User: The target is the murein DD-endopeptidase MepS/murein LD-carboxypeptidase from Microbulbifer, possibly one domain of it: MYKKLLPTLLLTAMASGCSLAPYQGAPVEDSVPQIEGKELQPGAPDSDQLKQKLYSQHQEWKGIPYRLGGLSKRGIDCSGLVYTTYRDHLGIELPRTTRYQAQVGTSIRRSDLRTGDLVFFKTGHKVRHVGIYLEDGKFFHASTSKGVTISRLDGYYWRDRYWQARRVDLDSYGLAMGK

The starting design is a 94-residue minibinder: DEEFEDSMESLISFIAFIYFGGKDHPPSPEQLKELIRQAFQYYFPNNPPVRNVSDEVLDKFVALLIEFRKNPPSEKKLKESIRALFRYYFVYNQ

Structure prediction before any mutation:
């Protein structure tokens, strides 16, 4: 019986969601303030441009296998895909883990979802999953069975596990980066 | 200890997620084995006996999931079976 190895502190501080560290028992508070500030990206994409960027990301990454903790085309996890997509297409550094991604921006009702919103699911004991909303009930994510793929919010597995949605506020993250 | 139990429950939940999340496109036995190996490594990085789970033990977890495909269980029953298998190899026989 072994009880000395505690990856949980590192994982619980950073990790949440589909690769969740086991310790963080309490729900995270919705306490991240909205901060108005100057946008870091003049000419931020409109809805059509954002949709095109996301479908381009899907085309580039589709089928890349799921890997816990992964961040590359050899394998990527759900929060890793969100992190990489926002960094590479929007120039925004989101938190690496699903747990902290679930705290960003503004809480969004399911009926108010727009392209780019983060959608979150409760998939087990402290296990969370995240994807990026596209359109028409579809979301872009890393699936354990299909790799990087597009799935439906009303799909058999996902509909009863939906948790929340978040809209990333570009101004808040621009301010945090000292711009 | 609470940290070992939390890691075990997270592992069990991830294995259940693999099983139910792949209903329409079930992973192959080889894909299941690799995902389960990754879960052992991820949730127990500092517990060599658990992190270094043998191929024989991994094959038992895969066989359990494959057998359940024949008569899909409730999530509760699946987790109970996974937990029992885990405890057999890593709590009672370590």
């Amino acid at each position: 019986m072994y009880k000395k190895l505690l990856p949980t502190l590192l994982l619980t501080a950073m990790a949440s969601g589909c690769s969740l560290a086991p310790y963080q028992g309490a729900p995270v508070e919705d306490s991240v303030p909205q901060i108005e500030g100057k946008e870091l990206q003049p000419g931020a994409p409109d809805s059509d441009q954002l949709k095109q960027k996301l479908y381009s990301q899907h085309q580039e990454w589709k089928g890349i296998p799921y890997r816990l903790g992964g961040l590359s085309k050899r394998g990527i996890d759900c929060s890793g895909l969100v992190y990489t997509t926002y960094r590479d297409h929007l120039g925004i550094e989101l938190p690496r883990t699903t747990r902290y991604q679930a705290q960003v921006g503004t809480s969004i009702r399911r009926s108010d979802l727009r392209t780019g919103d983060l959608v979150f699911f409760k998939t087990g004991h402290k296990v969370r999953h995240v994807g990026i909303y596209l359109e028409d009930g579809k979301f872009f994510h890393a699936s354990t069975s299909k790799g990087v793929t597009i799935s439906r919010l009303d799909g058999y597995y996902w509909r009863d596990r939906y948790w929340q949605a978040r809209r990333v506020d570009l101004d808040s993250y621009g301010l945090a980066m000292g711009k | 200890d609470e940290e070992f139990e939390d890691s075990m429950e997270s592992l069990i939940s991830f294995i259940a997620f693999i099983y139910f999340g792949g209903k329409d496109h079930p992973p192959s036995p080889e894909q299941l084995k690799e995902l389960i190996r990754q879960a052992f490594q991820y949730y127990f990085p500092n517990n060599p006996p658990v992190r270094n789970v043998s191929d024989e033990v991994l094959d038992k977890f895969v066989a359990l999931l494959i057998e359940f495909r024949k008569n899909p269980p409730s999530e509760k029953k699946l987790k109970e079976s996974i937990r029992a298998l885990f405890r057999y190899y890593f709590v009672y026989n370590q």

Where does it sit?

Expert: It covers the target's Y66–L68 loop, the T123–H129 stretch, the T144–K146 loop and a helix bearing Y157, W158 and R161. The binder's first helix supplies much of the contact, joined by the following loop and the second helix. All structures and binding changes here come from computation, with no measurement to confirm them.

User: Consider H25→Y in the binder. Does it raise, lower or preserve binding?

Expert: It is predicted to preserve it. Either ring at this loop position rests against target K146. With tyrosine the pose shifts and its backbone hydrogen-bonds to target S145, without evident benefit. The parent sequence, meaning the best design so far, keeps H25.

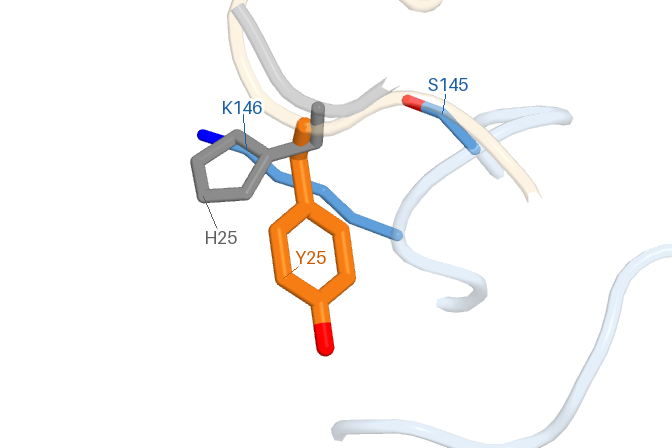
H25→Y beside target S145 and K146, with the old side chain gray, the new one orange and target residues blue. Dashes in these pictures mark polar contacts in a single prediction; some don't hold up in repeat predictions, and the text doesn't count them.

User: If the D24→E candidate were made, would it lose grip?

Expert: No, its modelled grip stays about the same. Neither acid makes a lasting target contact from this loop, although the pose moves and binder L35 meets target Y66. D24 stays.

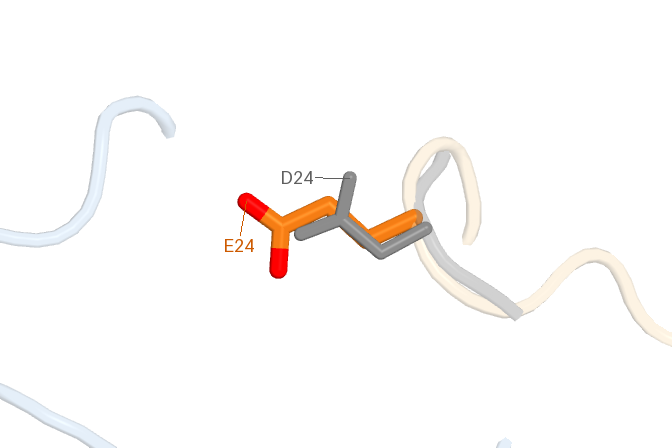
D24→E, with no target residue close enough to draw.

User: Is N47→Y likely to hurt the interaction?

Expert: No, the predicted interaction is about level, though this is doubtful because the candidate cannot be placed reliably on the target. N47 lies in a loop with no steady partner, and the parent sequence retains it.

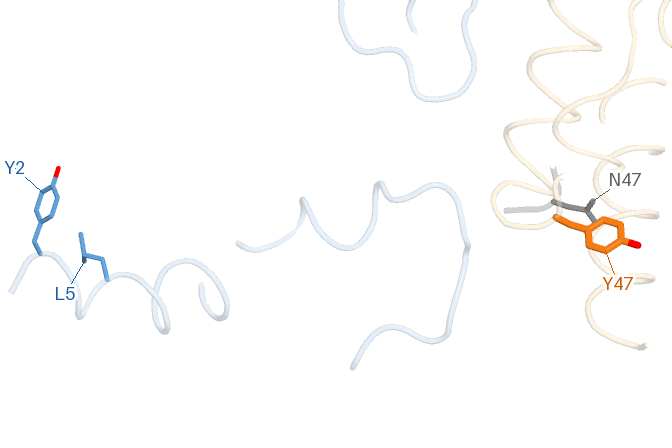
N47→Y with target Y2 and L5.

User: Assume Y42→A is introduced. Is binding predicted to drop?

Expert: Yes, it is predicted to drop. From the second helix, Y42 touches target L11, S19 and L68 and hydrogen-bonds to the S19 backbone. Alanine has neither ring nor hydroxyl, which may explain the loss, but its pose is uncertain. Y42 stays.

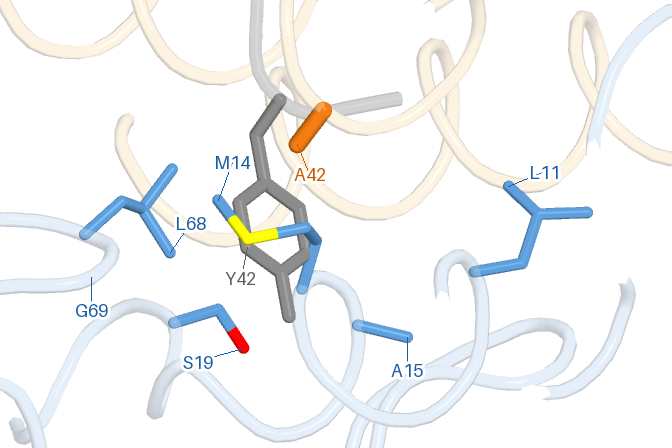
Y42→A with target residues including L11, S19 and L68.

User: Should D6→K be avoided?

Expert: Yes, computed binding drops. D6, in the first helix, forms a salt bridge with target K126. Lysine would plausibly bring two positive charges together, though no dependable pose confirms this. The replacement is discarded.

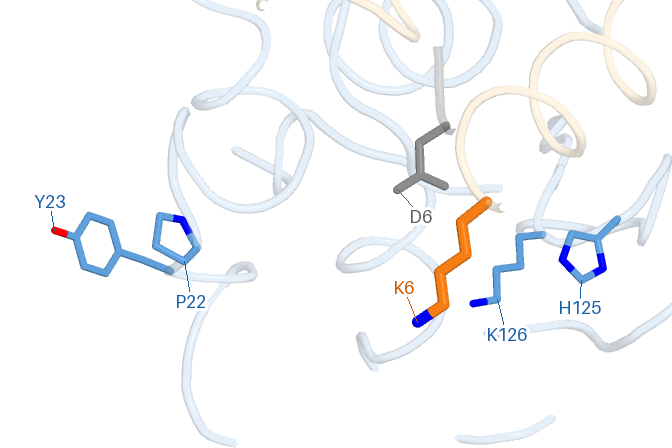
D6→K with target P22, Y23, H125 and K126.

User: Consider Q38→N. Does binding rise, fall or hold?

Expert: Predicted binding rises sharply. Q38, in the second helix, lies against target R67. Asparagine keeps that contact, adds target L68 and hydrogen-bonds to its backbone, suggesting that an amide one carbon shorter fits this loop better. The pose shifts, bringing binder L35 onto target Y66, while salt bridges from binder E34 to target R67 and binder E75 to target R161 disappear. This candidate becomes the parent sequence.

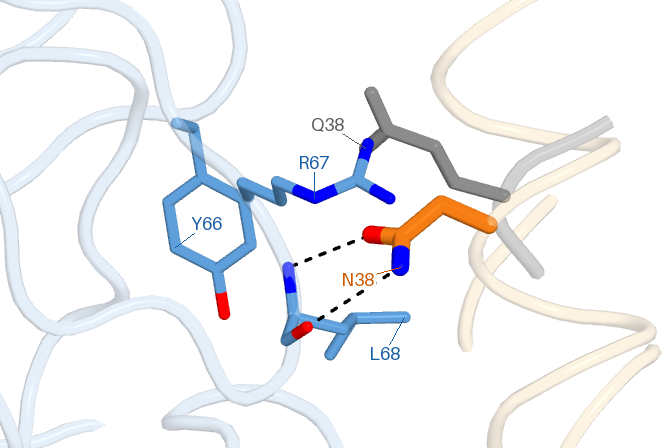
Q38→N with target Y66, R67 and L68.

User: Would a P27→Q candidate lose grip?

Expert: No, its grip is expected to tighten. Both loop residues touch target S145, so the benefit may come from the accompanying change of pose, perhaps allowed by removing a rigid proline. Binder S10 gains a hydrogen bond to the target H125 backbone, the binder G21 backbone gains one to target S145, and the E75 salt bridge returns. Binder F14 loses touch with target T144. Q27 is carried forward.

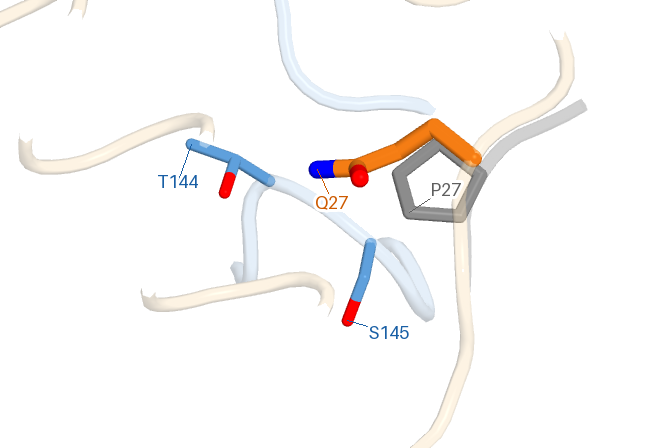
P27→Q with target T144 and S145.

User: On this new parent sequence, is D24→E likely to hurt?

Expert: No, the computed interaction is again much the same. The position still has no steady partner. A shift lets binder Q27 hydrogen-bond to the target T144 backbone, but the replacement is not kept.

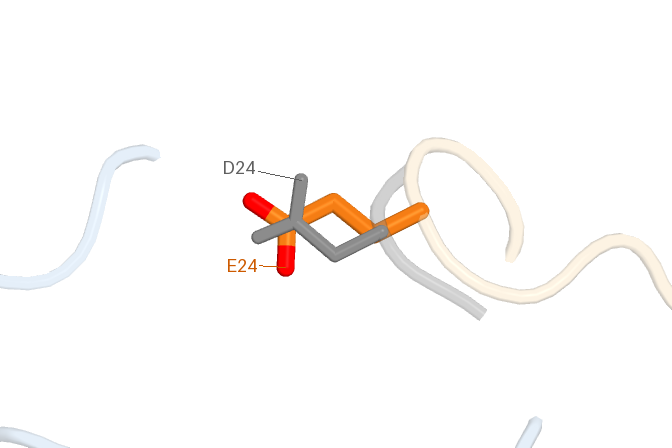
D24→E, with no target residue within drawing range.

User: Assume D6→S is introduced. Does predicted binding drop?

Expert: No, it is predicted to stay level. In the shifted pose, serine only grazes target K126, so the salt bridge appears dispensable here. The earlier lysine may therefore have suffered more from its positive charge than from losing the bridge. D6 remains.

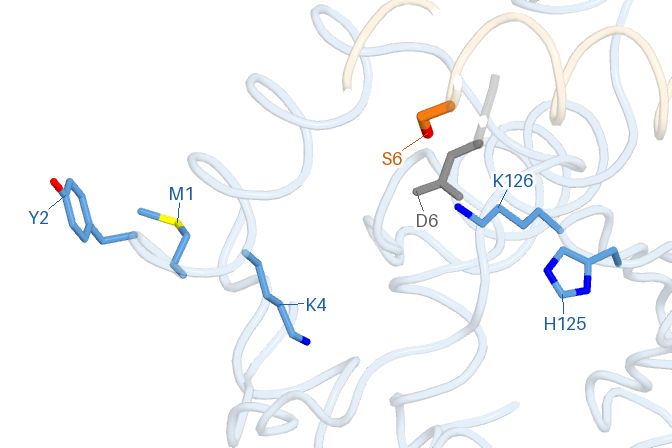
D6→S with target residues including H125 and K126.

User: Should S7→T be avoided?

Expert: No, it boosts predicted binding. Neither residue holds a target contact from this first-helix position. Elsewhere, binder D6 settles against target H125, and binder Q27 bonds to the target T144 backbone. The effect seems indirect, and the contacts do not fully explain it, since that same bond accompanied the neutral D24→E. T7 joins the parent sequence.

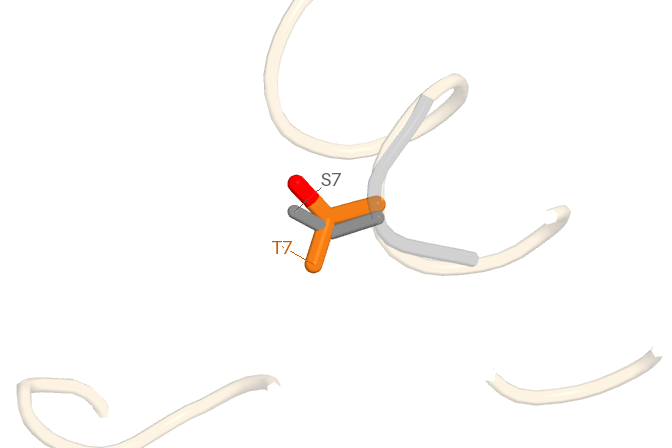
S7→T, with no target residue near enough to show.

User: Consider Q27→M. What happens to binding?

Expert: The prediction is that it falls. Methionine still touches target S145 but has no amide to bond to the T144 backbone. The pose shifts, and binder F14 regains target T144. A polar side chain seems better suited to this exposed backbone, and Q27 stays.

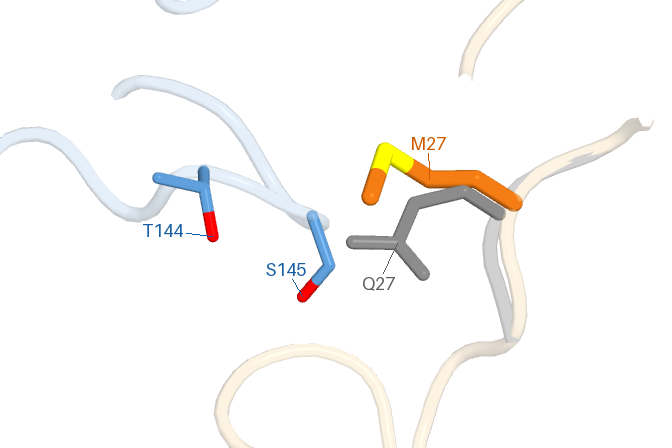
Q27→M with target T144 and S145.

User: If the F14→Y candidate were made, would it lose grip?

Expert: Yes, its modelled grip loosens greatly. F14, in the first helix, nestles against target Y66 and L68. Tyrosine keeps both and reaches target V127, while binder L35 loses target T144. The added hydroxyl may crowd a greasy site or be buried without a hydrogen-bond partner. F14 is retained.

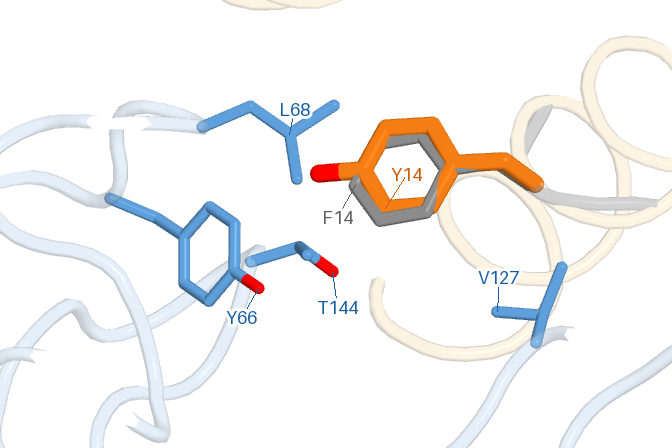
F14→Y with target Y66, L68, V127 and T144, the old binder laid onto the new pose.

User: Is F17→M likely to hurt the interaction?

Expert: No, it is expected to stay about the same. F17, also in the first helix, spans target T123, H129, T144, Y157 and W158. Methionine keeps only T123 and Y157, while binder I18 picks up T144. A flexible hydrophobic chain apparently suffices, but the parent sequence is unchanged.

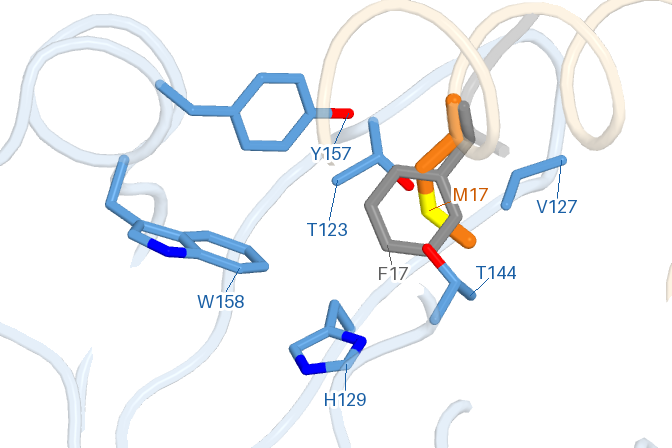
F17→M with target T123, V127, H129, T144, Y157 and W158.

User: Assume F17→D instead. Is binding predicted to drop?

Expert: Yes, a drop is predicted. Aspartate trades the ring's broad packing for a hydrogen bond to target Y157. As the pose moves, binder F20 leaves Y157, and both the Q27 hydrogen bond and the E75 salt bridge break. A short, charged group probably suits this partly aromatic surface poorly. F17 stays.

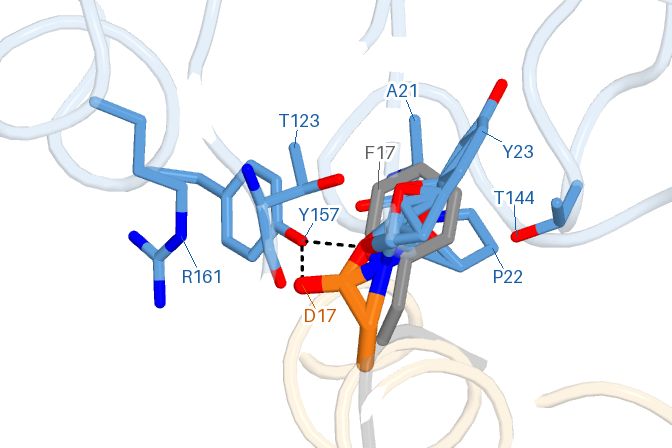
F17→D with target residues including T123, T144, Y157 and R161.

User: Should F17→A be avoided?

Expert: Yes, computed binding falls. Alanine scarcely reaches target T123, T144 and Y157, probably leaving the ring's space unfilled. Binder H25 gains a hydrogen bond to the target S145 backbone, while Q27 loses its bond to T144. The candidate is set aside.

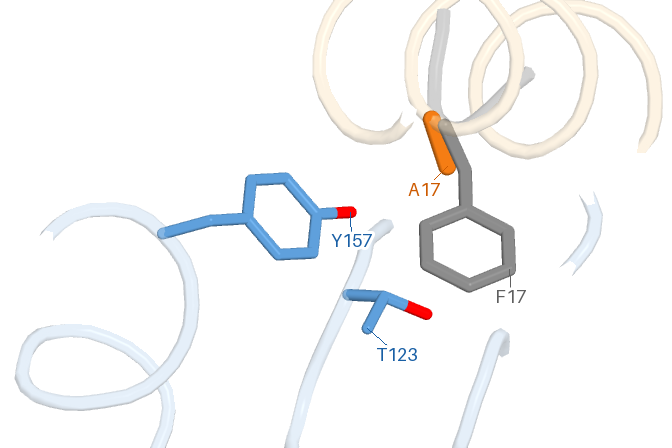
F17→A with target T123 and Y157, the old binder laid onto the new pose.

User: Consider F17→Q. Does it raise, lower or preserve binding?

Expert: It preserves predicted binding. Glutamine touches and hydrogen-bonds to target T123, giving up the ring's other contacts. Target T144 gains binder F14 and I18 as neighbours but loses L35 and the Q27 bond. Taken with methionine, aspartate and alanine, this suggests that an uncharged side chain with enough reach matters more than aromaticity. The parent sequence keeps F17.

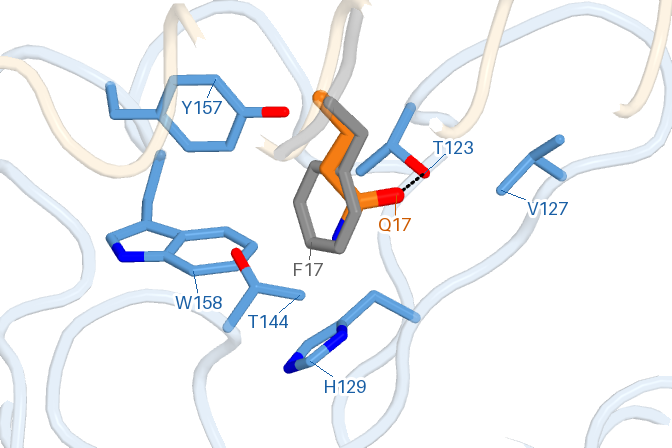
F17→Q with target T123, V127, H129, T144, Y157 and W158.

User: Would an E9→K candidate lose grip?

Expert: No, its expected grip is about the same. Both residues lean on target H125 from the first helix, so this contact seems indifferent to the sign of the charge. E9 stays.

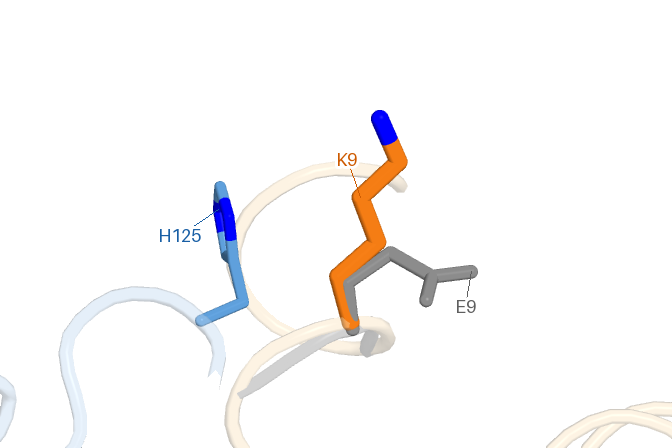
E9→K with target H125, the old binder laid onto the new pose.

User: Which design is best overall?

Expert: The one carrying Q38→N, P27→Q and S7→T. It is predicted to bind far better than the start, with a confidently modelled interface. Its sequence is: DEEFEDTMESLISFIAFIYFGGKDHPQSPEQLKELIRNAFQYYFPNNPPVRNVSDEVLDKFVALLIEFRKNPPSEKKLKESIRALFRYYFVYNQ

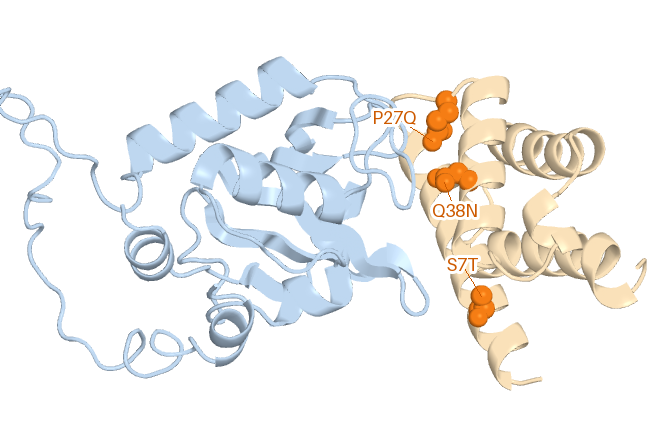
The whole final complex, with the target pale blue, the binder pale orange and side chains that differ from the start as orange spheres.

User: What does this target want from a binder?

Expert: The predictions favor phenylalanine at binder position 14 against target Y66 and L68, and a sizeable uncharged residue at 17 by target T123, where phenylalanine, methionine and glutamine all serve. They also favor amides that reach the backbone of target loops: binder N38 at L68, the largest gain, and binder Q27 at T144. Binder Y42, finally resting on target L68 and G69, appears worth keeping, and threonine at 7 helps without a steady contact of its own.

Binder positions 9, 24 and 25 tolerate the replacements tried, and position 6 accepts aspartate or serine. The predictions argue against lysine at 6 near target K126, alanine or aspartate at 17, methionine at 27, alanine at 42 and, most strongly, tyrosine at 14.